# Side chains at the interface of a minibinder and centromere protein S

An arginine projects from a helix at one end of the site on centromere protein S, a charged landmark beside a long run of alanines, valines and leucines. The starting design was a helical minibinder of 92 residues.

Target: MAEGQEEHFSRTQRLKAAVHYVVGSLCQEVADDKEIDFSKQAIAAISEITFRQCESFAKDLEIFARHAKRTTINMDDVKLLARRSRSLYAHISKCSDEIAANSLEQKEKKKKKSVSGGNVSRNSDMDTVVPESKD

Starting binder: ESLFERFARGFGDEEEMKEGLREIFRSYGYEPSEEELEEAAREAAYLSAAARAALAFLERHSDDDDDGSAVERLLKLLGYLAIFVAVYMVNN

Computed backbone of the complex, before any changes:
Amino acid sequence: MAEGQEEHFSRTQRLKAAVHYVVGSLCQEVADDKEIDFSKQAIAAISEITFRQCESFAKDLEIFARHAKRTTINMDDVKLLARRSRSLYAHISKCSDEIAANSLEQKEKKKKKSVSGGNVSRNSDMDTVVPESKD
Amino acid sequence: ESLFERFARGFGDEEEMKEGLREIFRSYGYEPSEEELEEAAREAAYLSAAARAALAFLERHSDDDDDGSAVERLLKLLGYLAIFVAVYMVNN
């Protein structure tokens, strides 16, 4: 009866440790520029704050998808999440635009930007939206 | 240079990563099993690759306007990491 809770706890702690390691690695990269030295306590505090942010973002993403009656998060959910941070929103929008531009180049012969029956965006949605999160 | 060699060079020694993770787990008051350590290392390697890709993206796009301090760059990287991890958490 309590078996499922142990697995969830173990997985959460594993991910938290992985995030902590990556945060330390990023701090190390910044310290290589010799501008800032990070103590182990500072890295741990940064990691804790980062992980709490991860948890908050994950809950929000699930709420956004559930409100839209979906089981899969999409780029609109991520943009909505970043709406309160202009720098994140701008970077996410740039990444999204670059991905879309590359897909458009491949998907068509760079013909007609109009949507004259061309449901390429619908095909793109079908290709990208059906990643089968139930797997 | 093979994909395998590039991957190994990008992440360093797996044994070193597991040692760092073990110390982190112990700082949490938890002694990881060997399987938990291997899975954490796999996840850390995956997240590290994503973080390095975000770093490369920021360096390329911050040439225009980003003369900010190392702290500002770190905060941006942490923001990208947090979003990536959140997507990972929802999908896994």
């Amino acid at each position: 009866m309590a078996e499922g809770q142990e697995e969830h706890f173990s997985r959460t702690q594993r991910l938290k440790a992985a995030v902590h390691y990556v945060v330390g690695s990023l701090c190390q990269e910044v310290a290589d520029d010799k501008e800032i030295d990070f103590s182990k306590q500072a890295i741990a505090a940064i990691s804790e704050i980062t992980f709490r942010q991860c948890e908050s973002f994950a809950k929000d993403l699930e709420i956004f998808a559930r409100h839209a009656k979906r089981t899969t998060i999409n780029m609109d959910d991520v943009k909505l999440l970043a709406r309160r941070s202009r720098s994140l929103y701008a970077h996410i929008s740039k990444c999204s635009d670059e991905i879309a531009a590359n897909s458009l180049e491949q998907k068509e012969k760079k013909k007609k930007k109009s949507v004259s029956g061309g449901n390429v965006s619908r095909n793109s949605d079908m290709d990208t939206v059906v990643p089968e999160s139930k797997d | 240079e093979s994909l395998f060699e590039r991957f190994a060079r990008g992440f360093g020694d797996e044994e070193e990563m597991k040692e760092g993770l073990r110390e982190i787990f112990r700082s949490y008051g938890y002694e990881p099993s060997e399987e938990e350590l291997e899975e954490a290392a796999r996840e850390a390697a995956y997240l590290s690759a994503a973080a390095r890709a975000a770093l490369a993206f920021l360096e390329r796009h911050s040439d225009d306007d980003d003369d900010g301090s190392a702290v500002e760059r770190l905060l941006k990287l942490l923001g990208y990491l947090a979003i990536f991890v959140a997507v990972y958490m929802v999908n896994n």

Every structure and binding outcome here was computed, and nothing was measured. At the start, the binder's second helix lay against target A17, H20 and Y21. Its third ran from target R14 past L26 to H91, and its fourth met a largely nonpolar surface that included target V23, C54 and F57.

Replacements always refer to the binder. Each variant was built on the baseline, the best design up to that point, and its replacements were carried forward only if it did better.

## 1. F25R/Y28R/L78I

With F25R/Y28R/L78I, predicted affinity fell far below the baseline. In helix 2, binder Y28 had hydrogen-bonded to target H20 and the backbone of K16. Arginine gave up those bonds and, although it paired with target E48, brought positive charge close to K16. Binder R25 lost the phenylalanine's contact with target R14, while I78 in helix 4 exchanged target V23 and I46 for T50. Repulsion and lost packing may both have contributed.

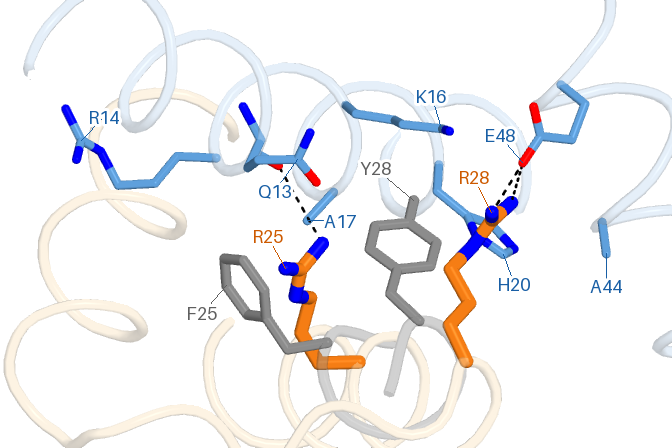
Y28R and F25R near target R14, K16, A17, H20 and E48, with old side chains gray, new ones orange and target residues blue. Each close-up shows one of several predicted models, with close polar atoms joined by dashes; the text counts only contacts that most of the models share.

## 2. A44W/L55F

Given A44W/L55F, modelled binding dropped sharply. Both positions lay in helix 3. Tryptophan kept the alanine's contact with target A18 and reached V22, while binder residue 55 had no stable partner before or after. Elsewhere, binder L58 left target H91 and binder M89 left target L15, suggesting that the added bulk disturbed the fit at a distance.

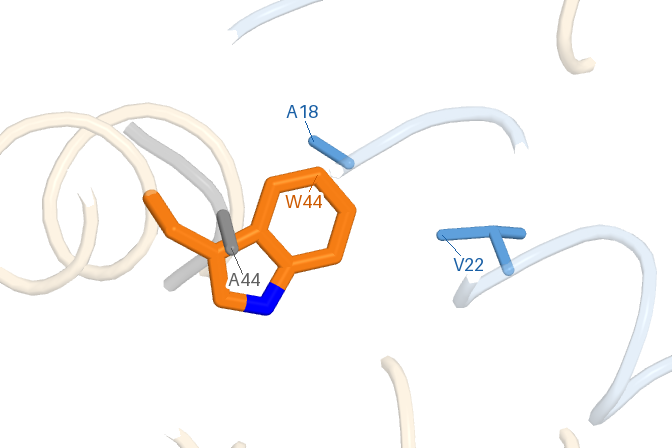
A44W beside target A18 and V22, with the old binder laid onto the new pose.

## 3. L77M/N92F

Introduced into the baseline, L77M/N92F loosened predicted binding. In helix 4, methionine retained the leucine's contact with target L26 and added V30. At the binder's tip, N92 had made a backbone hydrogen bond to target R11, which F92 only grazed. Losing that bond, or leaving a greasy ring with little to cover, may have outweighed the gain.

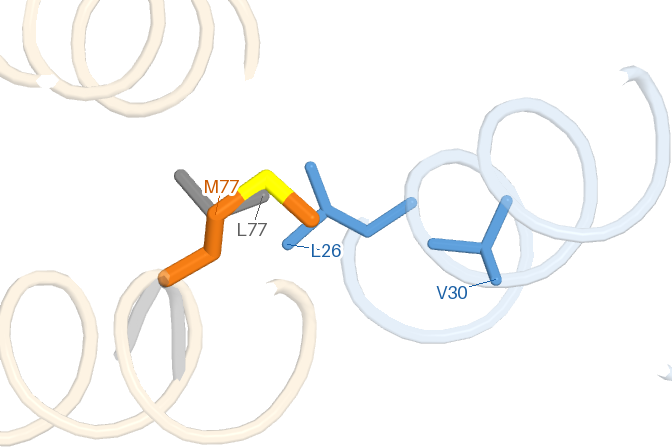
L77M beside target L26 and V30, with the old binder laid onto the new pose.

## 4. A44V/L77F

With A44V/L77F in place, the target was predicted to be engaged about as well as by the baseline. Binder V44 added target Y21 to A18, and binder F77 stayed on target L26. The pose shifted, bringing binder F4, F7 and F11 onto target V22 or L26 while contacts with target R14, C95 and H91 lapsed. The gains and losses apparently balanced.

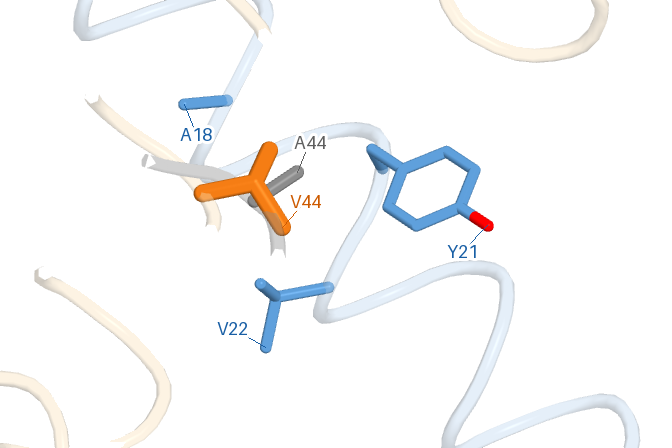
A44V among target A18, Y21 and V22.

## 5. S48T/Y80F/Y88H

For S48T/Y80F/Y88H, computed binding persisted essentially unchanged. In helix 4, F80 still rested on target H91 without the tyrosine's hydrogen bond, so that hydroxyl seemed dispensable. Binder H88 only brushed target L15, where tyrosine had packed. In helix 3, serine and threonine alike stayed at the fringe of target V22.

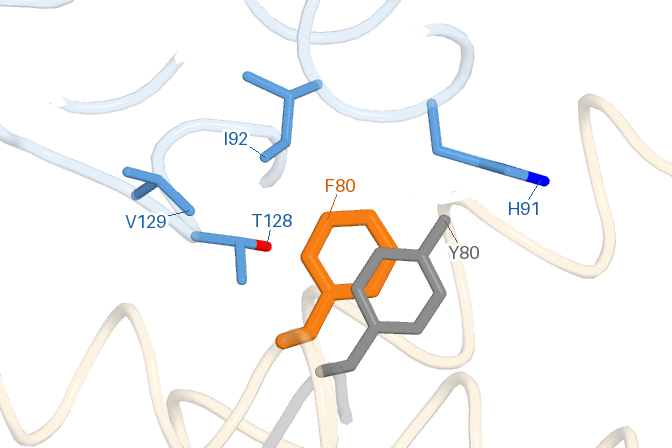
Y80F near target H91 and I92.

## 6. K76E/A86D

What happened with K76E/A86D was that predicted binding went far down. No reliable pose emerged, so the new contacts were unknown. In helix 4, K76 had only skimmed target H91, whereas A86 had nestled against target F57 and A58. Burying a carboxylate there would be costly, which made the aspartate the likelier culprit.

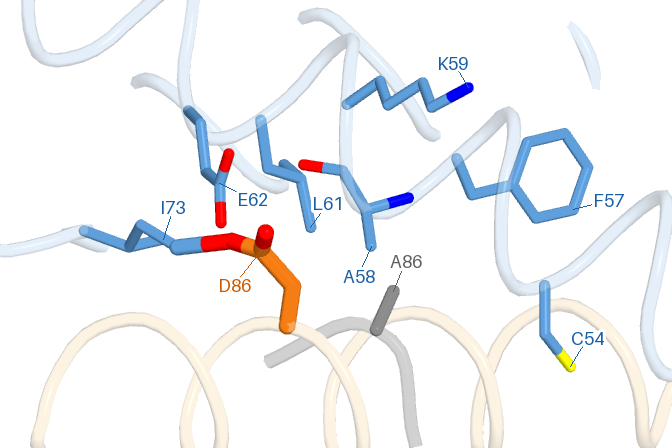
A86D with target C54, F57, A58, L61 and E62.

## 7. Y28F/E43K

Under Y28F/E43K, predicted affinity diminished relative to the baseline. Binder F28 lay against target K16 and A17 but could not make the hydroxyl's hydrogen bonds. In helix 3, reversing the charge of E43 removed its salt bridge to target R14, and the lysine hardly reached target L15 and A18. Either polar loss could have mattered, and new contacts elsewhere did not compensate.

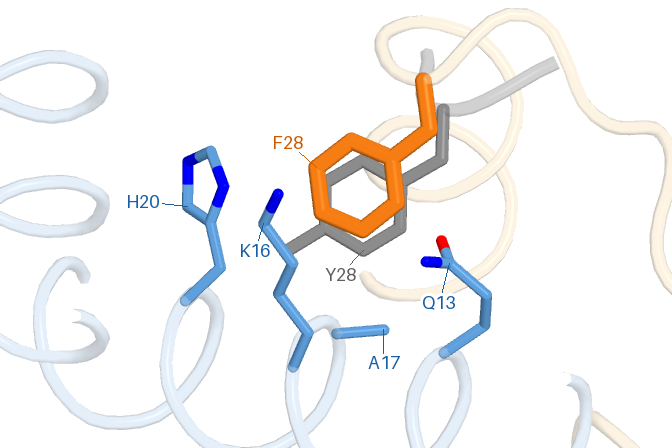
Y28F beside target K16, A17 and H20.

## 8. E36N/V71F/I83Y

Modelled binding, given E36N/V71F/I83Y, dropped. In helix 4, Y83 kept the isoleucine's contacts with target F57 and L88, added target L81 and A82, and hydrogen-bonded to the backbone of that L81. However, the binder lost packing on target I73 and C95, perhaps to accommodate the ring. Binder residue 36 remained marginal, and residue 71 had no lasting target contact.

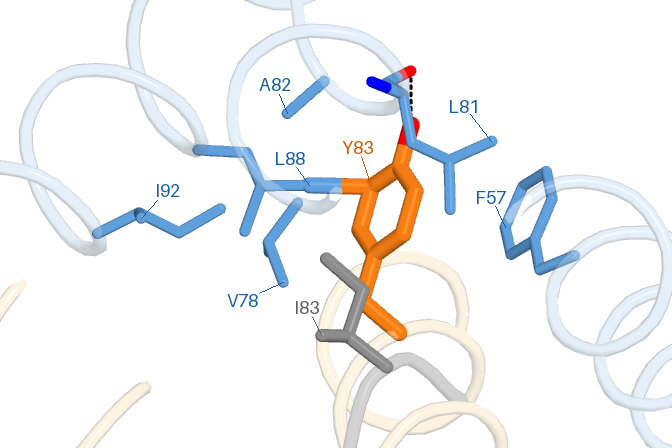
I83Y among target F57, L81, A82 and L88.

## 9. H61D/A82V/V90I

Built into the baseline, H61D/A82V/V90I weakened predicted binding. At the end of helix 3, residue 61 traded a hydrogen bond with target E98 for a salt bridge with K94. In helix 4, V82 added target T50 and C54, and I90 added target L61, though binder V87 left target I73. These mostly richer contacts did not explain the decline.

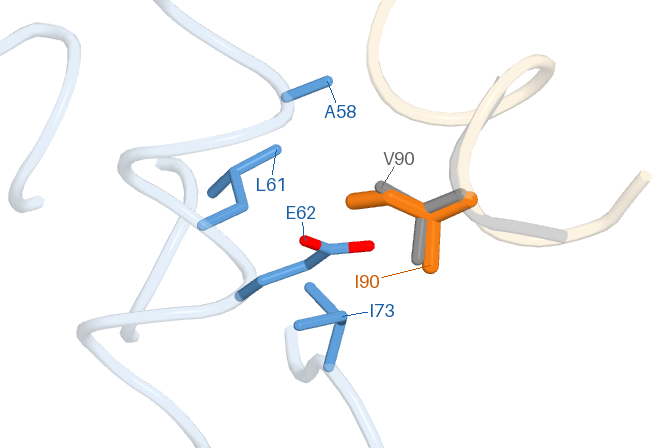
V90I against target A58, L61, E62 and I73.

## 10. I24F/E43V/L77Y

With I24F/E43V/L77Y in place, the target was predicted to be held far worse than by the baseline, and no pose could be trusted. Binder I24 had fitted against target A17, H20 and Y21, and binder L77 against target L26. Larger rings might have crowded these places, while valine could not replace the salt bridge from binder E43 to target R14.

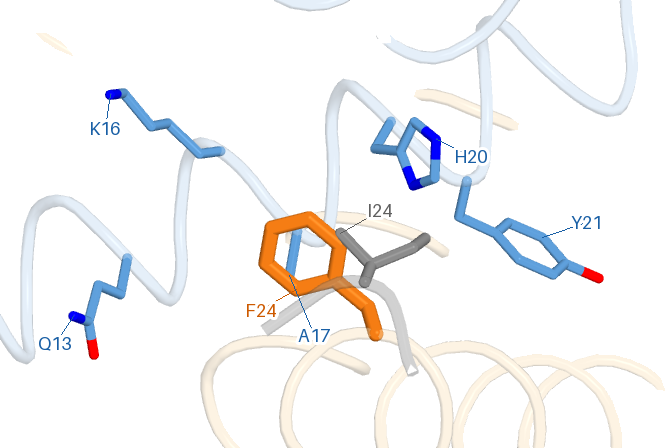
I24F with target A17, H20 and Y21.

## 11. E23D/A40I/F57E

For E23D/A40I/F57E, computed binding deteriorated greatly. In helix 3, binder F57 had covered target K94, C95 and E98. Glutamate scarcely touched target H91 and K94, plausibly forfeiting useful nonpolar burial. Binder I40 added target A18 to R14, but its neighbour E39 stopped packing on that arginine. Binder residue 23 went from a glancing contact to no stable one.

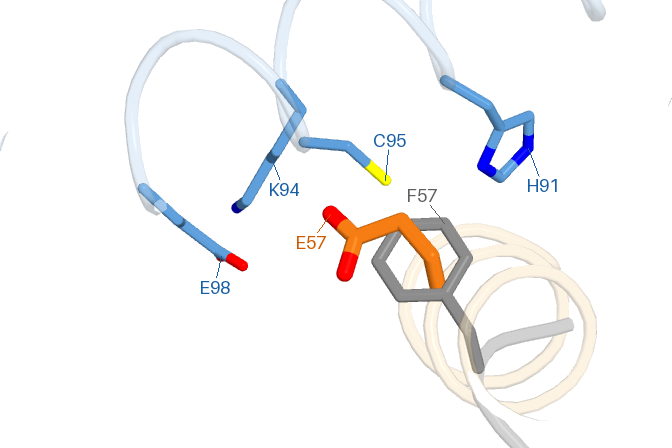
F57E near target H91, K94, C95 and E98.

## 12. A56R/Y80L

With A56R/Y80L, predicted binding went up, and this variant became the baseline. Residue 56 in helix 3 had no regular target partner as alanine or arginine. Binder L80 gave up the tyrosine's hydrogen bond and packing on target H91, and only lightly touched target L88, H91 and I92. Binder L55 gained target E29, while binder V87 lost target I73. The contacts offered no clear reason for the improvement.

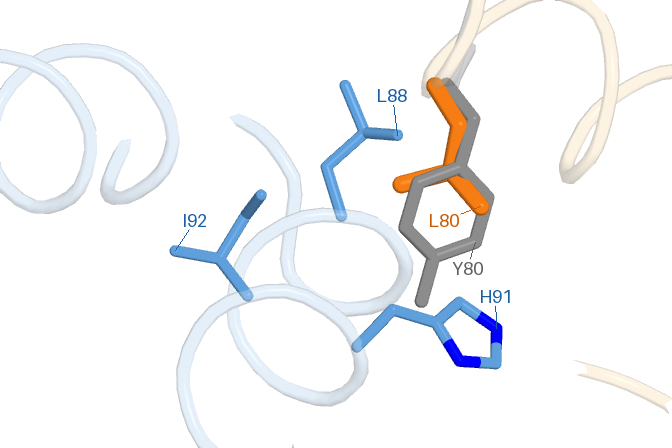
Y80L near target L88, H91 and I92.

## 13. L21F/E36F/R60E

Predicted affinity for L21F/E36F/R60E was greatly diminished versus the new baseline. In helix 2, F21 added target A18 to A17 and Y21. In helix 3, F36 turned a marginal position into one lying on target S10, Q13 and R14, while residue 60 still had no steady partner. The pose moved and binder Y28 left target A17, so the rings may have displaced the binder more than they anchored it.

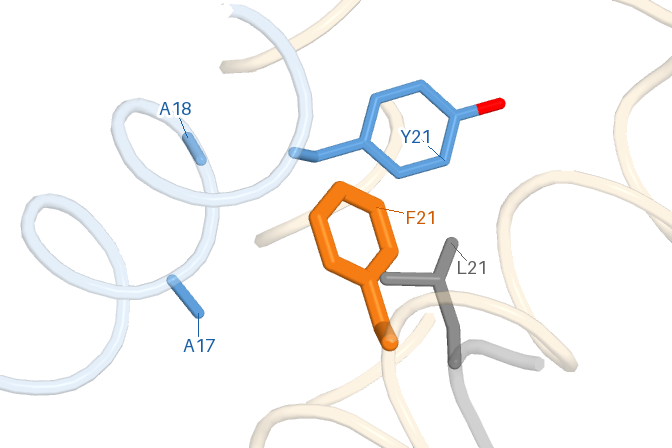
L21F against target A17, A18 and Y21.

## 14. A44Q/A70L

Given A44Q/A70L, modelled binding fell steeply. Binder Q44 reached target Y21 as well as A18, placing a polar amide on a mostly nonpolar patch. In helix 4, L70 added target V30 and I36 to K34. Meanwhile binder A51, L55 and L74 lost target L26, E29 and V30 respectively, as though the longer side chains had propped the surfaces apart.

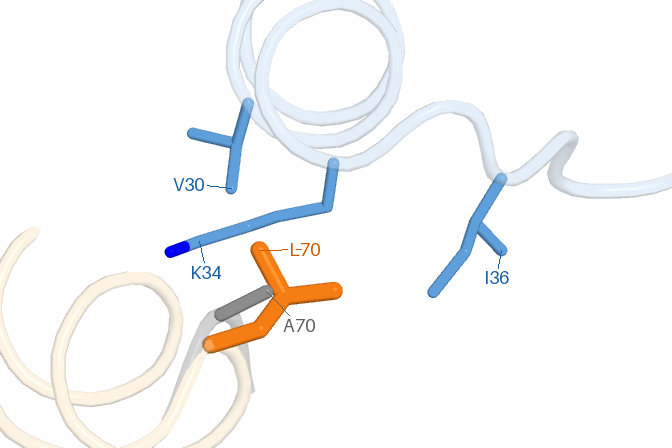
A70L beside target V30, K34 and I36.

## 15. F57M/K76E/V87I

Added to the baseline, F57M/K76E/V87I tightened predicted binding, and all three were carried forward. Binder V87 had only brushed target L61 and V78, whereas isoleucine, one carbon larger, settled on target I73 and V78. Binder M57 kept target C95 and exchanged K94 for H91, while binder E76 largely withdrew from H91. Better nonpolar fit may have helped despite lost packing on target L26, but no replacement was isolated. The presence of K76E here strengthened the case against A86D in variant 6.

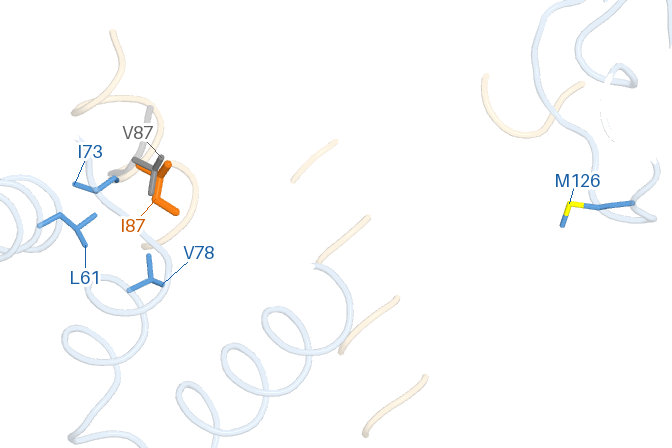
V87I among target L61, I73 and V78.

## 16. L74E/V85L/M89Y

With L74E/V85L/M89Y in place, the target was predicted to be engaged far worse than by the baseline. All three lay in helix 4. Binder L74 had packed on target C27 and F38, a nonpolar patch that glutamate only skimmed. Binder L85 lost target V19, and binder Y89 abandoned target C54, E55 and A58, keeping L15 and gaining R11. Binder L78, L81 and I87 also lost contacts, suggesting a poorly seated helix.

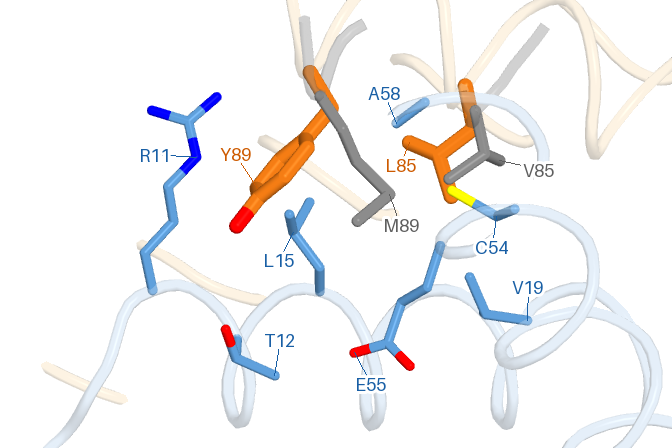
M89Y and V85L near target R11, L15, V19, C54, E55 and A58.

## 17. R52H/L78M

For R52H/L78M, computed binding stayed about the same, so the baseline stood. In helix 3, histidine lost the arginine's salt bridge to target E29. Binder M78 kept target V23 and added L26 and I46. Either the salt bridge contributed little or the flexible methionine's extra packing made up for it.

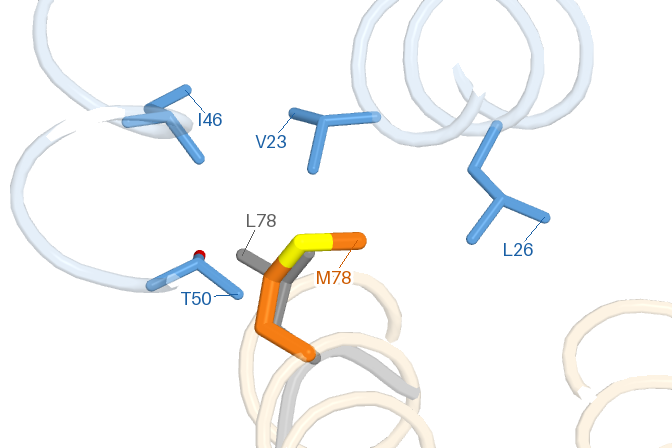
L78M among target V23, L26 and I46.

## 18. E36T/A50K/V85A

What happened with E36T/A50K/V85A was that predicted binding stayed put. In helix 3, residue 36 still only grazed target R14, and residue 50 had no lasting partner. Binder A85 kept target C54 but lost V19, amid small gains and losses elsewhere. Alongside variant 16, this hinted that the position tolerated shrinking more readily than growing, though other replacements accompanied both.

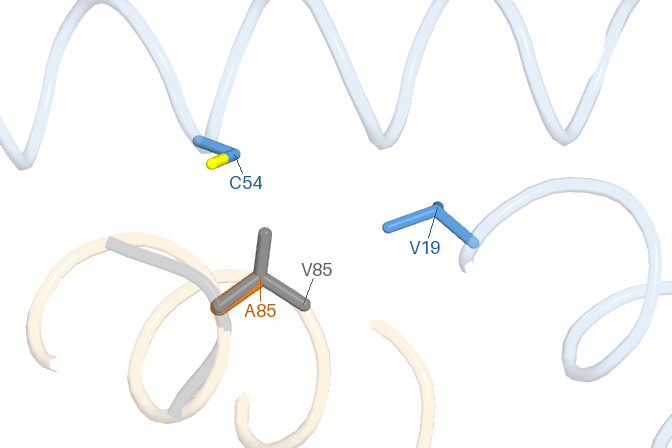
V85A beside target V19 and C54.

## The resulting design

Variant 15 was the best overall, carrying A56R/F57M/K76E/Y80L/V87I. It was predicted to bind better than the start, with a confidently modelled interface.

Final binder: ESLFERFARGFGDEEEMKEGLREIFRSYGYEPSEEELEEAAREAAYLSAAARAALRMLERHSDDDDDGSAVERLLELLGLLAIFVAIYMVNN

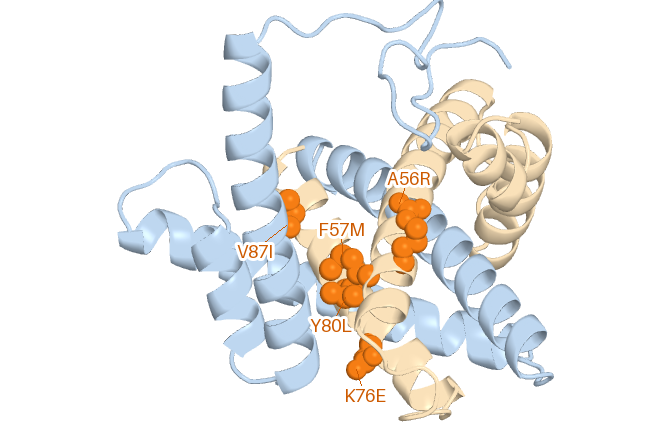
The final complex, with the target pale blue, the binder pale orange and side chains that differ from the start as orange spheres.

## What this target wants from a binder

The predictions favored a closely fitted, nonpolar helix 4. Its main contacts were binder L74 on target C27 and F38, L78 on target V23, A82 and I83 on target F57, A86 on target F57 and A58, I87 on target I73 and V78, and M89 and V90 around target A58. Methionine was tolerated at binder position 78 and alanine at 85, and leucine served at 80 without a hydrogen bond.

In helix 2, the favored designs kept aliphatic L21 and I24 against target A17 and Y21, with Y28 hydrogen-bonded to target H20. In helix 3, they kept acidic residues at 39 and 43 near target R14, a small nonpolar residue at 44 facing target A18, and a hydrophobic one at 57 against target C95.

Since replacements always came in groups, the warnings are inferences. The predictions argued against acids at binder positions 57, 74 and 86, arginine at 28 beside target K16, and larger side chains at 21, 24, 70 and 89. A larger side chain often gained neighbours of its own while the binder lost contacts elsewhere, so the computed outcomes favored fit across the whole interface over added bulk at any one place.